The starting design was a 112-residue nanobody against the outer-membrane lipoprotein LolB from Thioalkalivibrio. All structures and outcomes described here were computed, not measured.

Target sequence: MRSMVTVMRGARRAALVLTVLTLAACAARPPAPVVEDAPDAFEAHRALVQRLDPWSLTGRLALDADGQQWHTNVRWRQSGEAFDIRLFGPFGRDAGHVQGDEHGAMLRSSDGERFAADDVDRLVADVLGWRLPVSGMRYWVTGLPAPGTPYRPQYDDAGRLARLEQSGWTVEFQRYRNSPAPALPDRLDLTYDDIRLRVLVDQWNVTP

Starting design: EVQLVESGGGLVQAGGSLRLSCVASGITFSRFYMAWYRQPPGNERDWVATIFFWQTNYADSVKGRFTVSRDNAKNTLYLQMNSLEPEDTATYYCWDKARDIWGQGTLVTVSS

In silico complex, binder last:
């Protein structure tokens, strides 16, 4: 029995209608996502990390998707907006090469085929069939949120990111390598729906 | 416009071998993530094998007997099927994940 009109006689009906409309508006969530205030320790850490340019890493990627697991070794160099990401199969053989800058990206396969797009995330989706967050990862692997988009952070006791929600992804910073300074993540878990991407950094090469 | 065309099916005795091919036509492109599926008569389509870059995965029922491989210069995916059993009788299809396209299938019949 639905008698919202009966429940809302007089001032109580106006209050219930306003309450329902208010709840519906809150459920729509058009406002920007809530961002927790960063502790002073994080801001100091961010300032140090942002000065690391160029940087490079070597490590391993594990992708769990479509009920299957895939692994590759990675070498990633970053210099300003320019990036160079090399993927290696067993025995160190090239498996793929993704490079680009703010103007676009190119992927080259081990047999020399080339694919290009004006955006690296679109390039990866078009070639591999998954929407992997390469553009955000350049910041996340260093322990920072990507600029220009809302995010929800959680910080550890040292004021560094422990967990980050950004662009639909959840990033868990499972471990940091604390030496040499500044501390940088060496194990990250990224999830979106049923896609899980694990990043294991074996070595950072940075210039303080 | 991309099409996948399977070939190499046919009738074979149990214990025999076949090599299936799947040729991509219409454009030249690298297929990073491709798979073989099969549909036994009167049944649903089952996953057989996947190749992603250099890595391969197999259904338990074919592991050790089937090998997926590819030759990107020829735009061709292969399925080498050894030690065939009557239960391998099915129409075999190839699939390209990035474009979500399927071939028309090639029939494999394994006689006892």
């Amino acid at each position: 029995m639905r008698s919202m009109v009966t429940v809302m006689r007089g001032a109580r009906r106006a209050a219930l209608v306003l309450t329902v409309l208010t709840l519906a508006a809150c459920a729509a969530r058009p406002p920007a996502p809530v961002v927790e205030d960063a502790p002073d320790a994080f801001e100091a850490h961010r300032a140090l990390v942002q000065r690391l340019d160029p940087w490079s890493l070597t490590g391993r990627l594990a992708l769990d998707a479509d009920g299957q697991q895939w692994h590759t070794n990675v070498r990633w160099r970053q210099s300003g907006e320019a990036f160079d990401i090399r993927l290696f199969g067993p025995f160190g053989r090239d498996a793929g090469h993704v490079q680009g800058d703010e103007h676009g990206a190119m992927l080259r396969s081990s047999d020399g085929e080339r694919f290009a797009a004006d955006d690296v995330d679109r390039l990866v989706a078009d070639v591999l069939g998954w929407r992997l967050p390469v553009s955000g990862m350049r910041y996340w692997v260093t322990g920072l949120p990507a600029p220009g988009t809302p995010y929800r952070p959680q910080y550890d006791d040292a004021g560094r990111l422990a967990r980050l929600e950004q662009s639909g992804w959840t990033v868990e910073f499972q471990r940091y390598r604390n030496s040499p300074a500044p501390a940088l993540p060496d194990r990250l878990d990224l999830t979106y729906d049923d896609i899980r991407l694990r990043v294991l950094v074996d070595q950072w090469n940075v210039t303080p | 416009e991309v099409q996948l065309v399977e070939s190499g099916g046919g009738l074979v005795q149990a214990g025999g071998s076949l090599r299936l091919s799947c040729v991509a036509s219409g454009i030249t492109f690298s297929r990073f993530y491709m798979a073989w599926y099969r549909q036994p008569p009167g049944n649903e389509r089952d996953w057989v094998a996947t190749i992603f870059f250099w890595q391969t995965n197999y259904a338990d029922s074919v592991k050790g007997r089937f090998t997926v491989s590819r030759d990107n210069a020829k735009n061709t995916l292969y399925l080498q099927m050894n030690s065939l059993e009557p239960e391998d009788t099915a129409t075999y299809y190839c699939w390209d994940k990035a474009r979500d396209i399927w071939g028309q299938g090639t029939l494999v019949t394994v006689s006892s």

The binder's CDR2 lay across target W70, H71, A95 and L128. In CDR1, F32 rested on a largely hydrophobic patch around target F115 and V127, while Y33 met target Q68, W70 and W130. From CDR3, K97 formed a salt bridge with target D66.

## Variant 1: F29Y

With F29Y in CDR1, predictions suggested the binder might well bind just as before. Either ring only grazed target E113 and F115, so the added hydroxyl probably had little to engage. The swap was not kept.

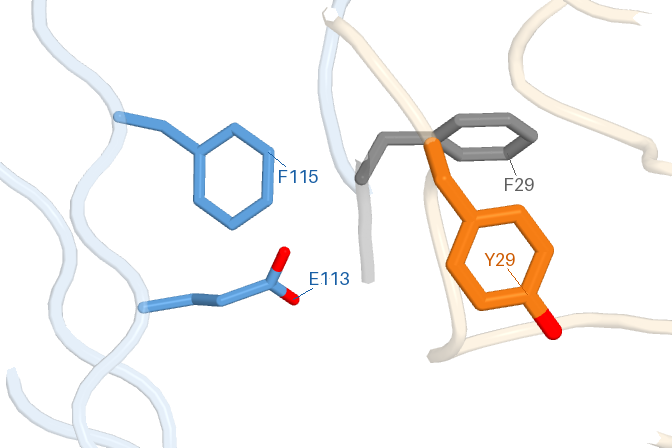
F29Y near target E113 and F115, with the old side chain gray, the new one orange and target residues blue. In every panel, a dashed line is a polar contact in that particular model; only those that persist from model to model count as bonds in the text.

## Variant 2: F32L

Consider F32L in CDR1, which left predicted binding about the same. Leucine retained phenylalanine's contacts with target F115, V127 and L128 but missed L107 and S109. A smaller hydrophobic side chain apparently sufficed, though it was not adopted.

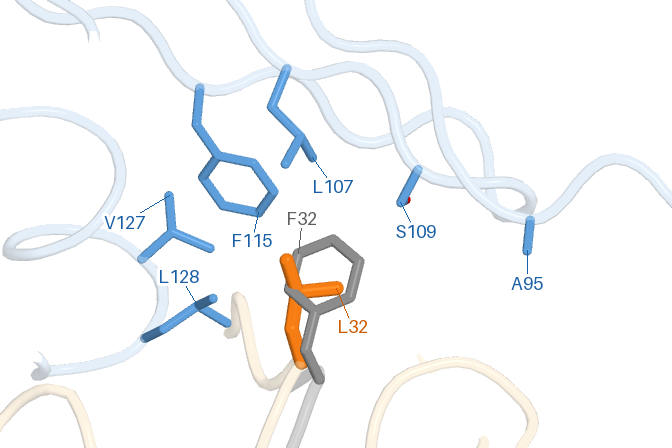
F32L among target L107, S109, F115, V127 and L128.

## Variant 3: Y33H

With Y33H in CDR1, the binder was expected to bind far less tightly. Tyrosine had hydrogen-bonded to target Q68 and lain against W70 and W130. Histidine gave no reliable complex, perhaps because its smaller, more polar ring covered those tryptophans poorly.

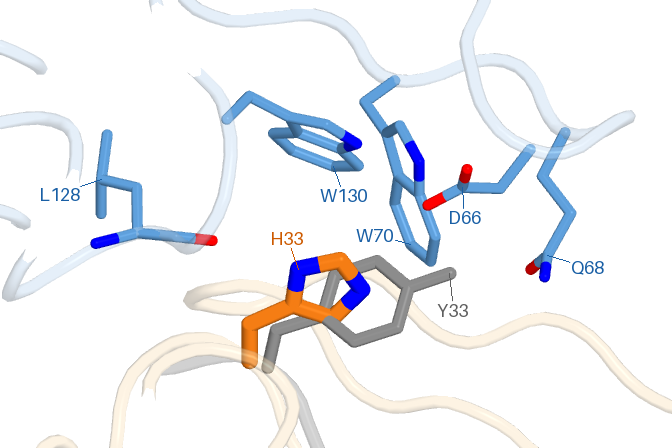
Y33H beside target Q68, W70 and W130.

## Variant 4: Y33F

With Y33F, the modelled binder bound far less avidly. Removing only the hydroxyl left it without a dependable placement, suggesting that a ring alone was insufficient. The bond to target Q68 could not fully explain this, since F32L had lost it harmlessly.

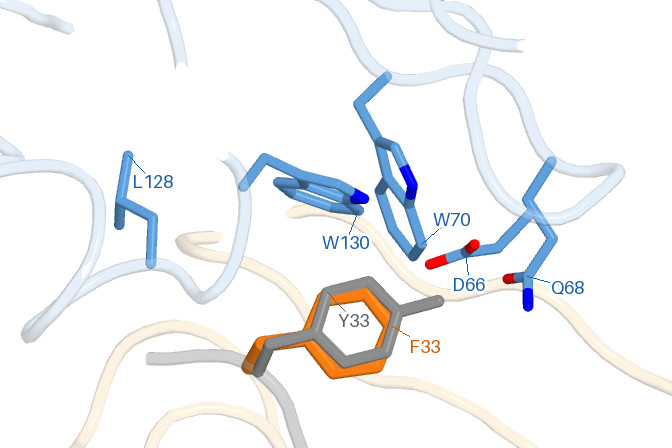
Y33F beside target D66, Q68, W70 and W130.

## Variant 5: A98V

Consider A98V in CDR3, which worsened predicted binding. Alanine had touched target V127, whereas valine touched L128 instead. The branched side chain may have fitted this helix end less comfortably.

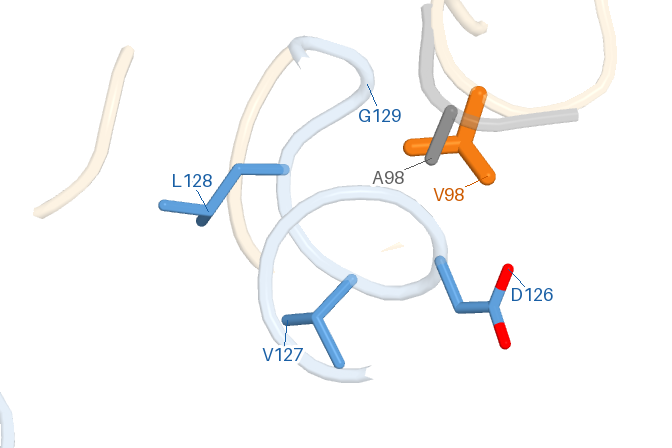
A98V alongside target D126, V127, L128 and G129.

## Variant 6: K97R

With K97R in CDR3, the binder was expected to bind about as tightly. Arginine preserved the salt bridge to target D66 and the packing against G129 and W130, so either long, positive side chain seemed to serve. Lysine stayed.

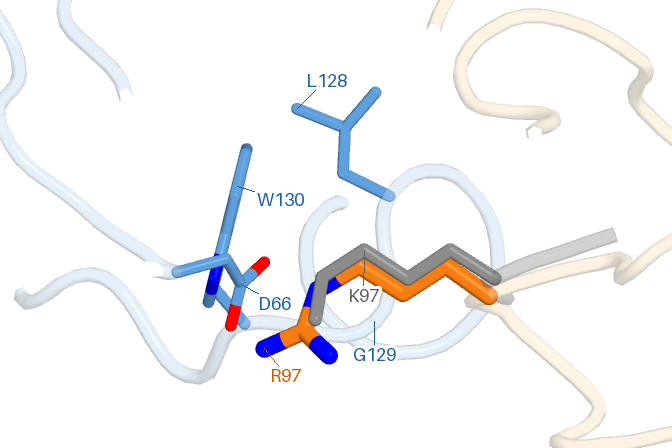
K97R near target D66, G129 and W130.

## Variant 7: W54M, N57T, K97V

With W54M and N57T in CDR2 and K97V in CDR3, predictions suggested far less avid binding. W54 had contacted a broad target surface including H71, F88 and P90, N57 had hydrogen-bonded to target Q68, and K97 had paired with target D66. No credible complex remained, and the loss could not be assigned to one swap.

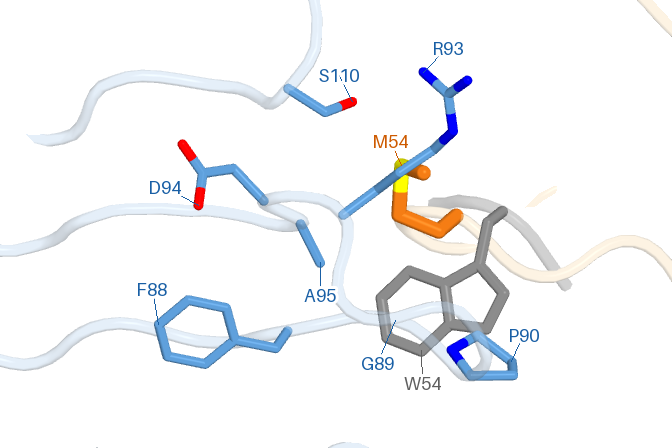
W54M near target F88, G89, P90 and A95.

## Variant 8: F29Y, T56N, A98P

Consider F29Y, T56N and A98P, one in each CDR, which together improved predicted binding. The old residues had, respectively, brushed target E113 and F115, brushed W70, and rested on V127; none of their replacements held a consistent contact.

Instead, the binder shifted. Its Y33 exchanged target Q68 for D66 as a hydrogen-bond partner, F52 reached target L63 and F53 reached target L87, while F32 left target L107 and L128. Proline restricts the backbone, so altered loop shape was plausible, but no single swap could be credited. This became the best design so far.

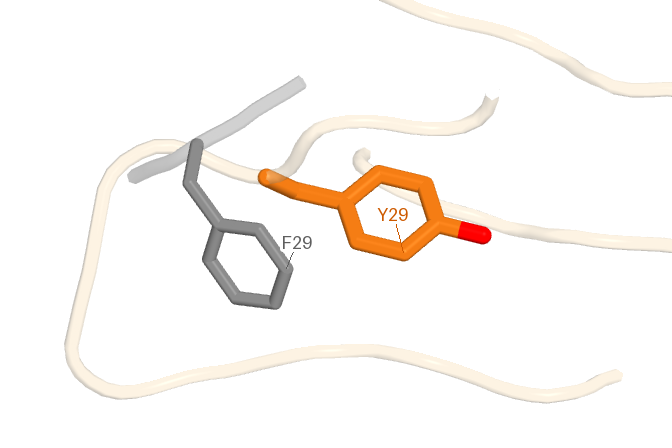
F29Y, with the old binder laid onto the new pose and no target residue close enough to draw.

## Variant 9: R31E, W54I, N57D

With R31E in CDR1 and W54I and N57D in CDR2, the binder was expected to bind far less tightly. R31 had formed a salt bridge with target E113, W54 had nestled against target strand residues including W70 and L87, and N57 had hydrogen-bonded to target Q68 and the Q69 backbone. The variant could not be placed reliably; charge repulsion and lost aromatic surface were both possible causes.

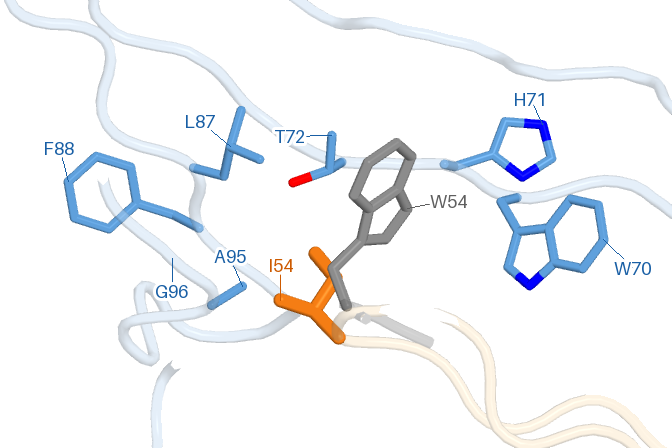
W54I laid onto the earlier design's pose, near target W70, H71, T72 and L87.

## Variant 10: Y33H, F52W, F53Y

With Y33H in CDR1 and F52W and F53Y in CDR2, the modelled binder bound far less avidly. Y33 and F52 had shared target W70 and W130, and F53 had lain against target L87 and L107. No trustworthy arrangement emerged. Because Y33H had already been damaging alone, this revealed little about the other swaps.

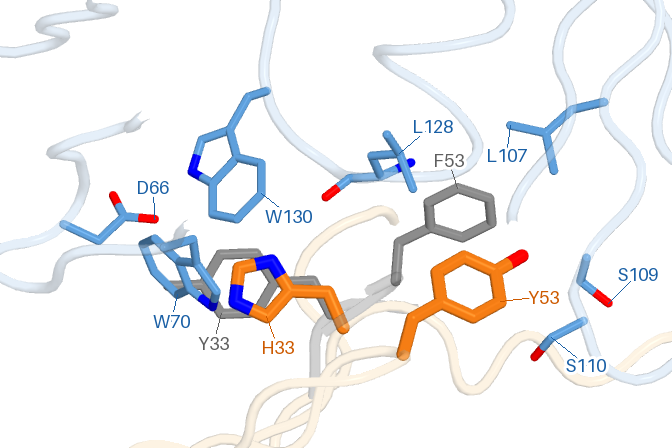
F53Y and Y33H with target D66, W70, L107 and W130.

## Variant 11: F32N

Consider F32N, which left predicted binding essentially unchanged. Asparagine kept the contact with target V127 and gave up S109 and F115, suggesting that the ring contributed little in the shifted pose. The swap was not kept.

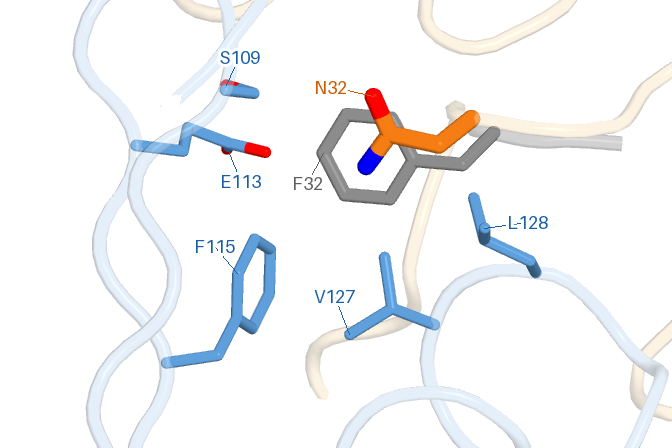
F32N near target S109, F115 and V127.

## Variant 12: F32L

With F32L, now in the shifted design, the binder was expected to bind more tightly. Leucine kept target F115 and V127 and traded S109 for the hydrophobic L107. Binder Y33 gained target L128 and F53 exchanged it for target V98, although K97 lost its salt bridge. The same swap had been neutral earlier, so its benefit probably depended on the new pose. This became the best design so far.

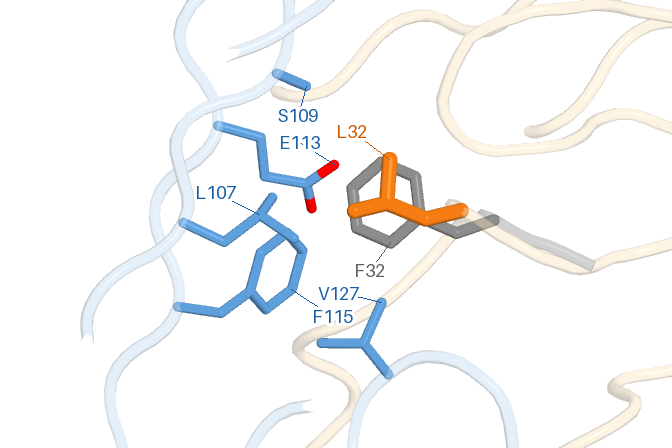
F32L among target L107, F115 and V127.

## Variant 13: F53D

With F53D in CDR2, predictions suggested far less avid binding. Phenylalanine had covered target L87, G96, V98 and L107. Aspartate abandoned these, hydrogen-bonded to target S110 and sat near the similarly charged D111. The new bonds apparently could not offset repulsion and lost hydrophobic packing.

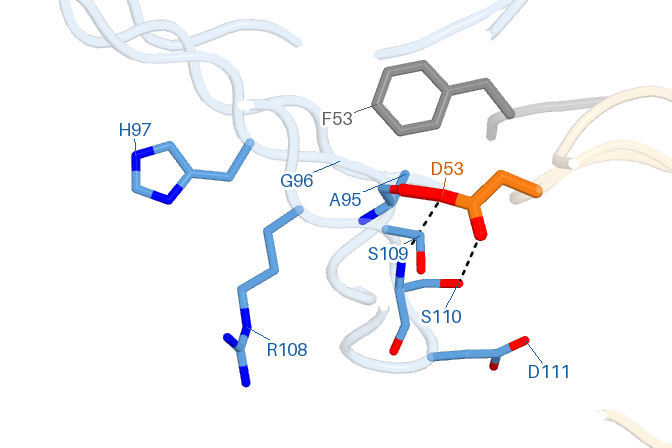
F53D near target S109, S110 and D111.

## Variant 14: S30L

Consider S30L in CDR1, which improved predicted binding. Serine had rested against target F115 and leucine merely skimmed it, so direct contact did not explain the gain. Nearby, binder R31 gained a hydrogen bond to the target D126 backbone, and the backbones of binder L32 and target V127 bonded to each other, suggesting a better-seated loop. This became the best design so far.

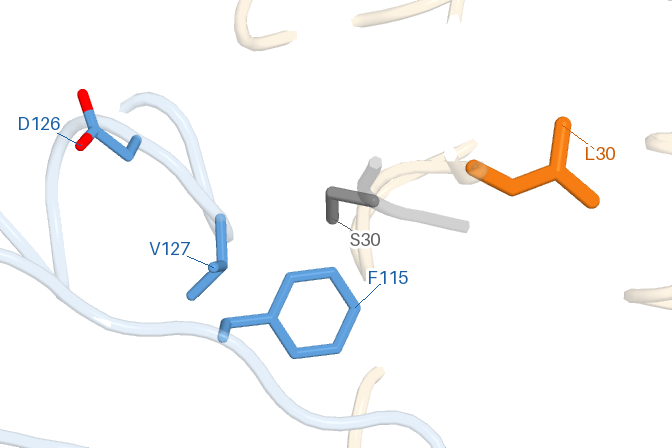
S30L near target F115, D126 and V127.

## Variant 15: L32G, Y33F, K97S

With L32G and Y33F in CDR1 and K97S in CDR3, the binder was expected to bind far less tightly. The swaps removed the leucine against target L107, F115 and V127, the hydroxyl bonded to target D66, and the long chain against target W130. No convincing complex formed. Y33F might have been enough, given its earlier result.

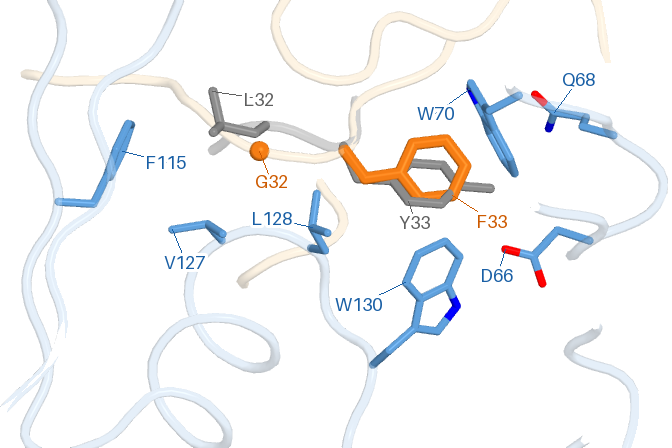
Y33F and L32G laid onto the earlier design's pose, near target D66, W70, F115 and V127.

## Variant 16: Y29K, F53G, P98L

With Y29K, F53G and P98L, one in each CDR, the modelled binder bound far less avidly. Lysine met target E113 instead of F115, glycine vacated the patch around target L87 and V98, and leucine touched target D126 instead of L128. Losing the F53 ring was a plausible cause, consistent with F53D, but was not isolated.

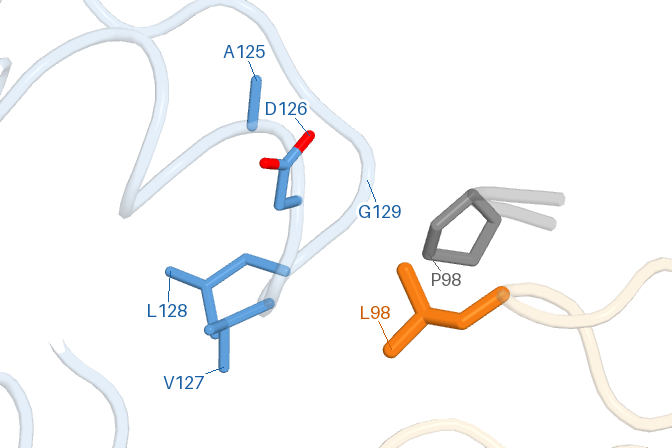
P98L alongside target D126, V127, L128 and G129.

## Variant 17: F52S

Consider F52S in CDR2, which greatly worsened predicted binding. Phenylalanine had spanned target W70, L128 and W130, whereas serine touched and hydrogen-bonded to W70 alone. Binder W54 also lost its hold on target H71. A small polar group apparently could not fill this hydrophobic site.

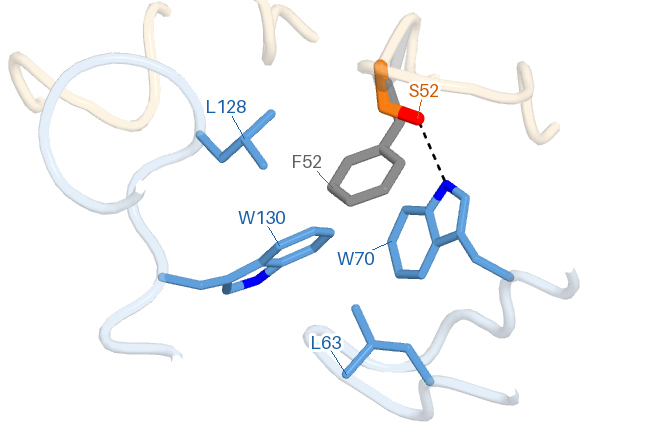
F52S among target L63, W70, L128 and W130.

## What the predictions favored

The best design overall was variant 14, carrying F29Y, S30L, F32L, T56N and A98P. It was predicted to bind far better than the starting design, with a confidently modelled interface.

Final design: EVQLVESGGGLVQAGGSLRLSCVASGITYLRLYMAWYRQPPGNERDWVATIFFWQNNYADSVKGRFTVSRDNAKNTLYLQMNSLEPEDTATYYCWDKPRDIWGQGTLVTVSS

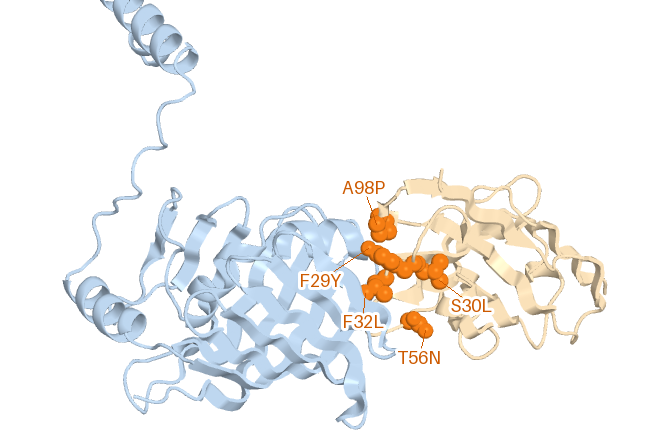
The final complex, with the target pale blue, the binder pale orange and side chains that differ from the start as orange spheres.

The predictions favored an aromatic core on the binder: tyrosine at 33, meeting target D66, W70 and W130; phenylalanine at 52, against those tryptophans and L128; and phenylalanine at 53, on target L87, V98 and L107. Binder W54, Q55 and N57 added packing and hydrogen bonds along the target strand around W70, though none was tested alone.

Around this core, they favored leucine at binder position 32 against target L107, F115 and V127, and leucine at 30, probably for loop shape. Binder P98 ultimately lay against target V127 to G129, but was supported only in combination. They disfavored histidine or phenylalanine at 33, small polar or acidic replacements for the rings at 52 and 53, and, in the starting pose, valine at 98.